# Editing a nanobody against a DUF2642 domain-containing protein

The target is a DUF2642 domain-containing protein from Alicyclobacillaceae.

Target sequence: MDFGFMSNSVGKLIQVERGGPDKIKGKLLGIKGDHLAVETENGVVYVHTPHVKTISEPIVVEKQAENAEPAGVPAAPPVVLEADDFNSLIGQMEHKYVKINQGGPNALEGVVLLQREGVVTIVHKMKDYVHYPIYHIKTITWIINAMKQEEKKDDNKNAKNDNKKEDNK

Starting nanobody, numbered sequentially along the chain: EVQLVESGGGLVQPGGSLRLSCAASGYTLSTSLVGWYRQAPGKGREFVAAITSDGRTLYADSVKGRFTISRDNSKNTVYLQMNSLRAEDTAVYYCAAFSRLLGGPAYWGQGTQVTVSS

Folding the sequences together gives this model.
């Protein structure tokens, strides 16, 4: 699904999906024949366009100034992977830690080990090999700032419980 | 600082065997996903084998049945036993440890050369 007609919206806020677990709101960074790059708080989300149901373009400009004085904003531009199609984009994700989909039962995070024949293999929680057909992937995100996220993650909660129960030294 | 050091490469005849080692310092492999990759001249780096923190393995089809990945956590080391070697196994072999710190970099060794030649 080619959204090239939206080229004038590059650099502007868009919303993918009207609601639900697949909703993404962020800055449109780029448009390819079968995927979009969207900058979000959690990184650049690559949207696999055959799965898109709607894209909304906010037309409101007068309200952005209400809270317009953020302090200490990082200035680094986002890293955007360049690929001609979504299969090639997944190939560039090899060895990277990624999140597949935004939420719901088919979302997962893990390390990409390999891609072949339209299937990507991800190791979830460093334990489970997950063979994911690329055709079924709605979005993929390269997670770059995971050290900050790890400090707040479930692993920290699980480690505290295990330490309390496994103190037999 | 994290270092991975591969060893055990060399020249071997077809049908022969080698055992590669990947020893880590500055990082504990027992909680990590560890992989072996290889790169032949003029080709991209390709997946060979992986082992999870709880010992589950995955192999590329081209090496399944011939190669065995294993872990010795007391030595902080991962091994690749390569049997029935073929000319097409000739490559530089790299180990990679994938950080438990989500989104952190993969750590790579410098590589060890394996040459299978009659």
């Amino acid at each position: 699904m080619d959204f090239g007609f939206m080229s004038n919206s590059v650099g502007k806020l868009i919303q993918v999906e009207r609601g639900g677990p697949d909703k993404i709101k962020g800055k449109l960074l780029g448009i390819k024949g079968d995927h979009l790059a969207v900058e979000t708080e959690n990184g650049v989300v690559y949207v696999h366009t055959p799965h898109v149901k709607t894209i909304s373009e906010p037309i409101v400009v007068e309200k952005q100034a209400e809270n317009a004085e953020p302090a200490g904003v990082p200035a680094a531009p986002p890293v955007v992977l360049e690929a001609d199609d979504f299969n090639s984009l997944i190939g560039q994700m090899e060895h990277k830690y990624v999140k597949i989909n935004q939420g719901g039962p088919n979302a997962l995070e893990g390390v990409v080990l390999l891609q072949r024949e339209g299937v990507v293999t991800i190791v979830h929680k460093m334990k489970d090999y997950v063979h994911y057909p690329i055709y079924h992937i709605k979005t993929i995100t390269w997670i770059i700032n995971a050290m900050k996220q790890e400090e707040k993650k479930d692993d920290n909660k699980n480690a505290k419980n295990d330490n309390k129960k496994e103190d037999n030294k | 600082e994290v270092q991975l050091v591969e060893s055990g490469g060399g020249l071997v005849q077809p049908g022969g065997s080698l055992r590669l080692s990947c020893a880590a310092s500055g990082y504990t492999l027992s909680t990590s996903l560890v992989g072996w990759y290889r790169q032949a001249p003029g080709k991209g780096r390709e997946f060979v084998a992986a082992i999870t923190s709880d010992g589950r393995t995955l192999y590329a089809d081209s090496v399944k049945g011939r190669f065995t990945i294993s872990r010795d956590n007391s030595k902080n080391t991962v091994y690749l036993q390569m049997n029935s070697l073929r000319a097409e196994d000739t490559a530089v072999y790299y180990c990679a440890a994938f950080s438990r710190l989500l989104g952190g970099p993969a750590y790579w060794g410098q590589g060890t050369q394996v040459t299978v030649s009659s």

Every structure here is predicted, and every binding outcome is computed from those structures rather than measured.

## Candidate 1: L33I+S53A+R56N+L101Y

Together, L33I+S53A+R56N+L101Y are predicted to hurt binding relative to the starting design, which remains the parent (the best design so far). In CDR1, I33 keeps target V111 and V123 but trades L113 for M126. In CDR2, A53 loses the backbone hydrogen bond with target M126, and neutral N56 loses the salt bridge to target D128. In CDR3, Y101 gains contact with target K157. The binder also shifts, and no single edit can be blamed from this result.

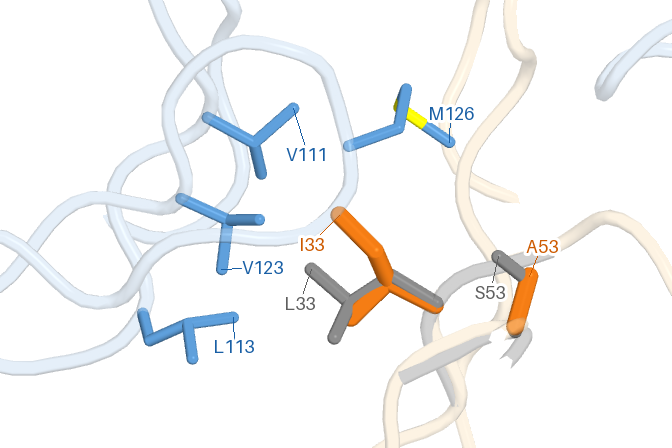
L33I and S53A beside target V111, L113, V123 and M126, with old side chains gray, new ones orange and target residues blue. These views use one predicted model apiece and draw its polar contacts as dashes; the text counts only contacts that most of the models share.

## Candidate 2: T52F

Carrying T52F, the modelled complex appears far less stable than the parent. In CDR2, T52 nestles against target M126, K127 and Y129, whereas the phenylalanine version cannot be placed reliably on the target. The likely reason is that a ring is too bulky for the space threonine occupies.

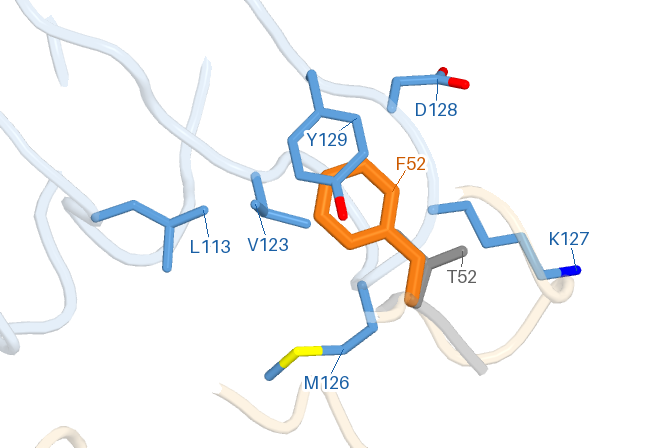
T52F overlaid on the parent's pose, with target L113, V123 and M126 through Y129.

## Candidate 3: L33I

For L33I alone, the predicted outcome is a large loss of affinity. Binder L33 rests on a hydrophobic patch of target V111, L113 and V123, and with isoleucine no convincing binding mode emerges. The two side chains are similarly greasy, so branching closer to the backbone probably spoils the fit. The contacts do not explain why candidate 1 suffers less with the same edit.

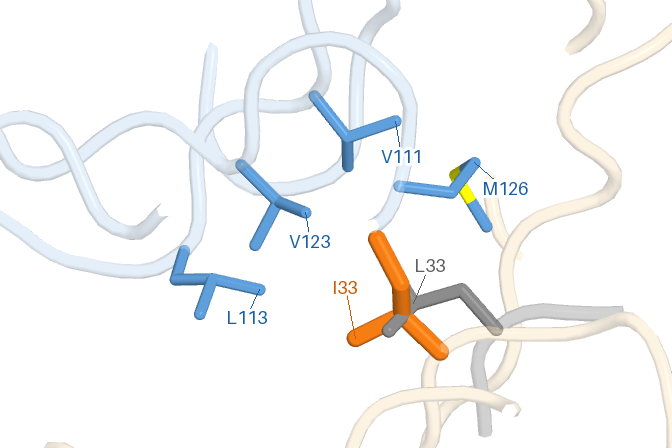
L33I beside target V111, L113, V123 and M126.

## Candidate 4: D54F+R56G+L102Y+G104K

The combination D54F+R56G+L102Y+G104K is computed to weaken binding. Both new rings find partners: F54 lies against target M126 and K127, and Y102 reaches target I143 as well as Y97. Binder K104 finds no lasting partner. Meanwhile, G56 gives up the salt bridge to target D128 and the hydrogen bond to the K127 backbone. In the shifted pose, binder S53 loses its backbone bond to target M126, although binder T52 picks up a bond there. The added aromatic contact apparently cannot cover the losses.

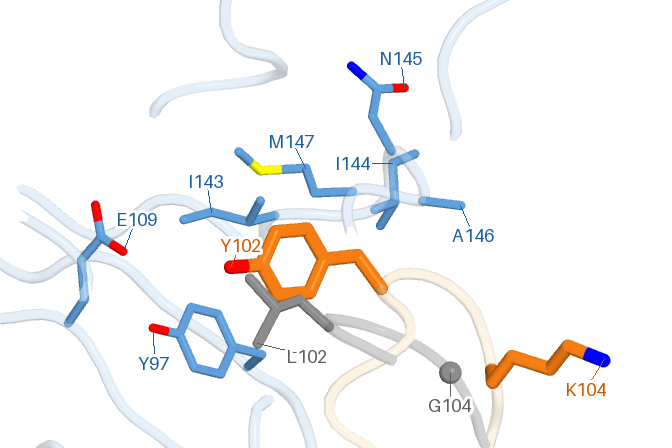
L102Y and G104K with target Y97, E109 and I143 through M147.

## Candidate 5: L33Y+I51L+R56G+L101Y

With L33Y+I51L+R56G+L101Y, the predicted complex looks much less stable than the parent. Its geometry is too uncertain to read new contacts. In the parent, I51 and L101 only graze the target, so the likelier culprits are the large tyrosine at the hydrophobic patch and the removal of the binder's R56 side chain.

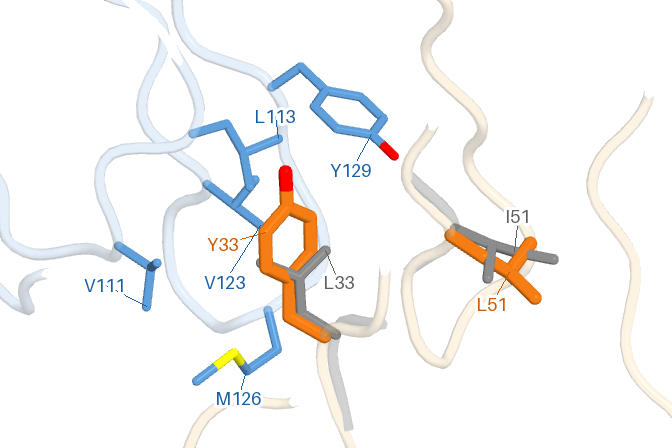
L33Y and I51L overlaid on the parent's pose, with target V111, L113, V123, M126 and Y129.

## Candidate 6: L33K

For L33K, the prediction is a steep drop in affinity, with no dependable placement of the binder. Lysine would bring a charge against target V111, L113 and V123, which offer nothing to neutralize it. Taken with L33I, this suggests that the position needs both leucine's shape and its nonpolar character.

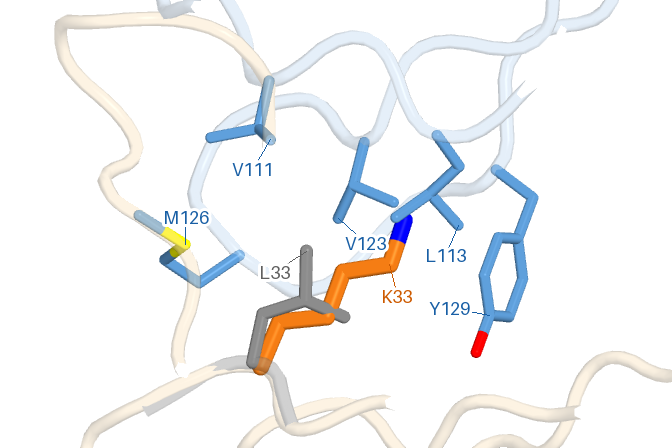
L33K overlaid on the parent's pose, with target V111, L113, V123, M126 and Y129.

## Candidate 7: T52N+F98I+R100E+L102G

Binding is predicted to suffer with T52N+F98I+R100E+L102G. Binder N52 only brushes the residues that threonine sat against. In CDR3, I98 keeps target H95 but loses V111 and L113, G102 nearly lets go of target Y97, and E100 touches target M126 where arginine paired with target D155. The binder shifts, gaining some contacts but losing backbone hydrogen bonds from its A50 and S53. Thinner packing plausibly contributes, though no edit is isolated.

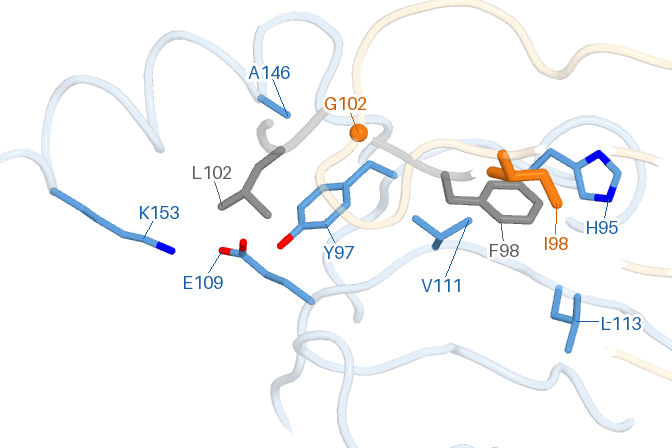
L102G and F98I with target H95, Y97, E109, V111 and L113.

## Candidate 8: S53R+L58F+F98P+R100H

Carrying S53R+L58F+F98P+R100H, the modelled complex appears far less stable than the parent and has no trustworthy arrangement. Each edit replaces a working residue: binder S53 bonds to target M126, binder L58 lies on target Y129, binder F98 covers target H95, V111 and L113, and binder R100 pairs with target D155. Proline is a reasonable suspect, since it removes the aromatic ring and constrains the CDR3 backbone.

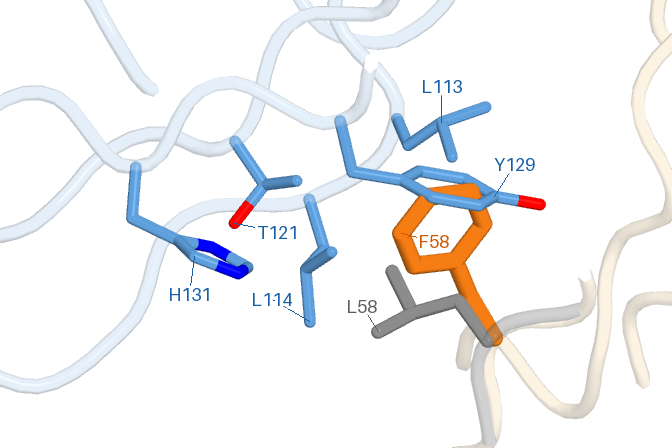
L58F overlaid on the parent's pose, with target L113, L114, T121, Y129 and H131.

## Candidate 9: R56N

For R56N alone, the expected outcome is a loss of affinity. Binder N56 preserves the hydrogen bonds to the target's K127 backbone and to Y129, but cannot form arginine's salt bridge with target D128. That is the only evident change in contacts, which suggests that the charge pair itself is valuable.

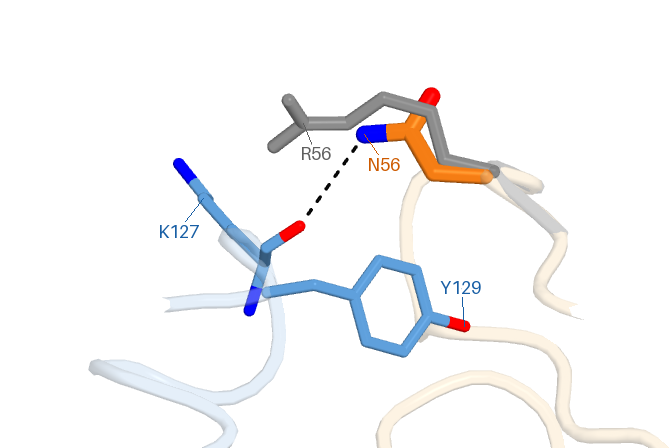
R56N beside target K127 and Y129.

## Candidate 10: I51F+T52Y+L58Y+G103I

The set I51F+T52Y+L58Y+G103I is predicted to hurt binding. The nanobody docks differently, with its Y52 on target Y97, V111 and M126, and its Y58 on target K125 instead of Y129. CDR3's I103 takes over target Y129 and adds H131, while binder F51 makes no consistent contact. As with T52F, a ring at position 52 may not fit the original arrangement.

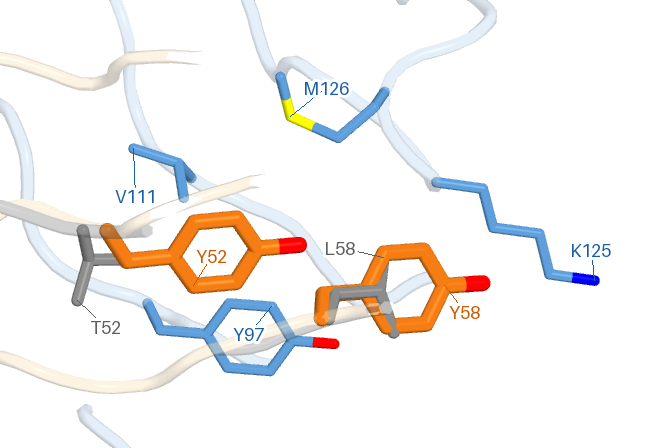
T52Y and L58Y with target Y97, V111, K125 and M126.

## Candidate 11: L33P+D54Q+T57G+L58G

With L33P+D54Q+T57G+L58G, the computed complex looks much less stable than the parent, and the binder finds no clear seat. The edits remove the leucines that cover the hydrophobic patch and target Y129. Proline may also distort the backbone, and neighboring glycines may loosen CDR2.

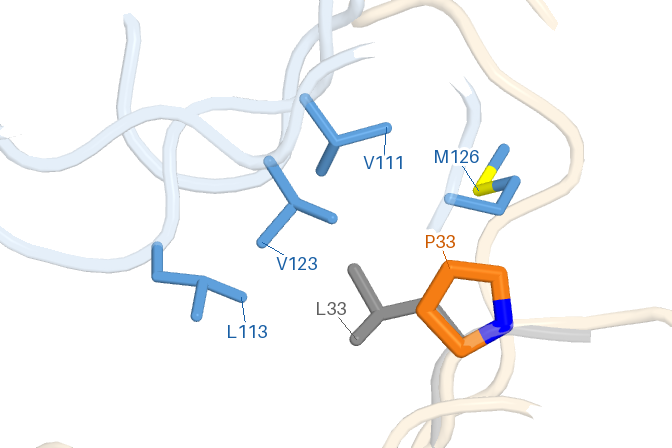
L33P overlaid on the parent's pose, with target V111, L113, V123 and M126.

## Candidate 12: D54Y

For D54Y, the predicted result is lower affinity. Binder D54 hardly reaches target K127, whereas tyrosine leans against it. However, binder R56 loses its hydrogen bond to that same lysine's backbone, so the new contact seems to cost a more useful one next door.

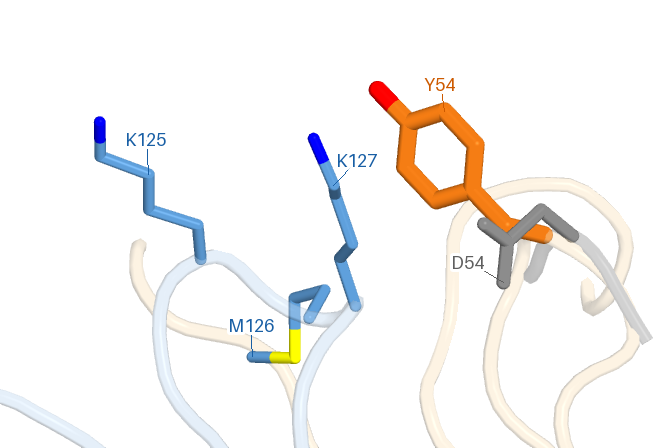
D54Y beside target K125, M126 and K127.

## Candidate 13: R100W

R100W is computed to hurt binding badly. The salt bridge to target D155 disappears, and both W100 and F98 of the binder settle against target M126. As the pose shifts, binder T52 loses its packing on that methionine and binder S53 its backbone bond to it. Framework Y37 also loses its hydrogen bond to the target's L113 backbone. Tryptophan may be competing with CDR2 for the same spot; E100 in candidate 7 moves there too.

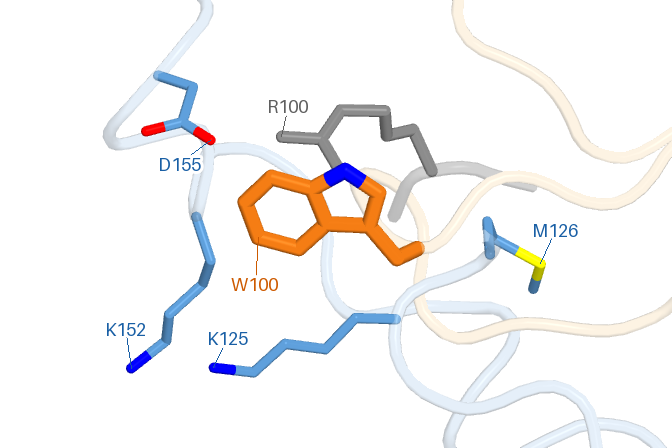
R100W with target K125, M126, K152 and D155.

## Candidate 14: L102I

Carrying L102I, the modelled complex appears more stable than the parent. This CDR3 residue still rests on target Y97, and its backbone now forms a hydrogen bond to target N145. Isoleucine's branching may set the loop in a shape that allows the bond. L102I is carried forward in the new parent.

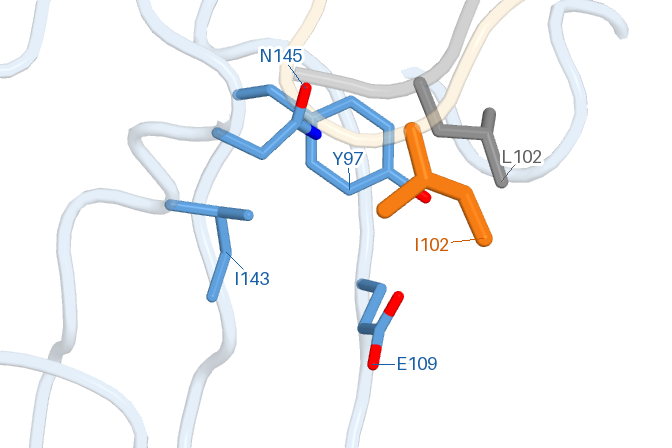
L102I beside target Y97, E109, I143 and N145.

## Candidate 15: T28Y+A50M+S99R+G103M

For T28Y+A50M+S99R+G103M, the prediction is a large loss of affinity against the L102I parent, which stays in place. No reliable docking emerges. In the parent, T28 has no stable contact, and S99 and G103 only skim the target. Binder A50, however, sits against target L113 and bonds through its backbone to target Y129. Methionine could crowd that spot, although the larger CDR3 residues could also interfere.

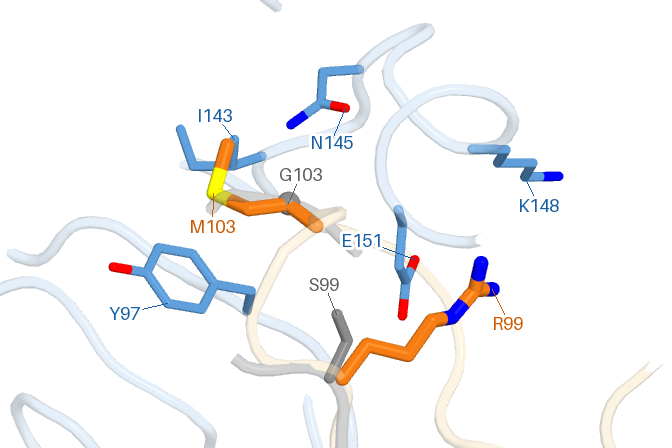
G103M and S99R overlaid on the parent's pose, with target Y97, I143, N145, K148 and E151.

## Candidate 16: G26T+S30Q+S53L+I102K

Together, G26T+S30Q+S53L+I102K are predicted to help binding, and all four edits are kept. Binder L53 gives up serine's side-chain hydrogen bond to target M126, but retains the backbone pairing and adds packing against target M126 and K127. Binder K102 loses the bond to target N145, stays on Y97 and gains a salt bridge with target E109. Lysine plausibly suits this site because its nonpolar stem can lie on the ring while its tip reaches the acid. CDR1 positions 26 and 30 make no lasting contact before or after, so positions 53 and 102 are the likelier contributors, though neither is isolated.

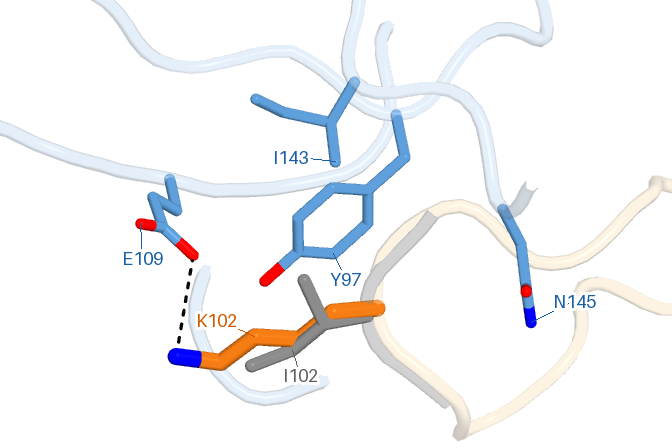
I102K beside target Y97, E109, I143 and N145.

## What this target wants

The best design overall is candidate 16, which differs from the start by G26T+S30Q+S53L+L102K. It is predicted to bind better than the start, with moderate confidence in the modelled interface.

Final sequence: EVQLVESGGGLVQPGGSLRLSCAASTYTLQTSLVGWYRQAPGKGREFVAAITLDGRTLYADSVKGRFTISRDNSKNTVYLQMNSLRAEDTAVYYCAAFSRLKGGPAYWGQGTQVTVSS

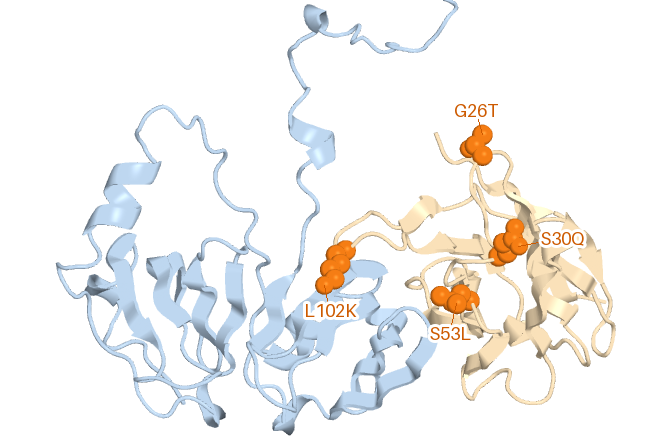
The whole final complex, with the target pale blue, the binder pale orange and side chains that differ from the start as orange spheres.

The predictions favor a closely fitted hydrophobic center. Binder L33 covers target V111, V123 and M126, while binder F98 covers target H95, V111 and L113. Framework Y37, R45, F47 and W108, none of them edited, add contacts around target H95, L113 and L114.

Along target M126 through Y129, they favor a CDR2 with its backbone hydrogen bonds intact, a compact threonine at 52, leucine at 58 and arginine at 56 to pair with target D128. Leucine fits at 53 in the best combination. In CDR3, position 102 does best when it stays on target Y97 and adds a polar link, either to target N145 through the backbone or to target E109 through lysine.

The predictions argue against replacing binder L33, even with isoleucine, removing the charge at 56, or putting aromatic rings at 52, 54 or 100. Extra packing tends not to pay here when it displaces existing hydrogen bonds and salt bridges.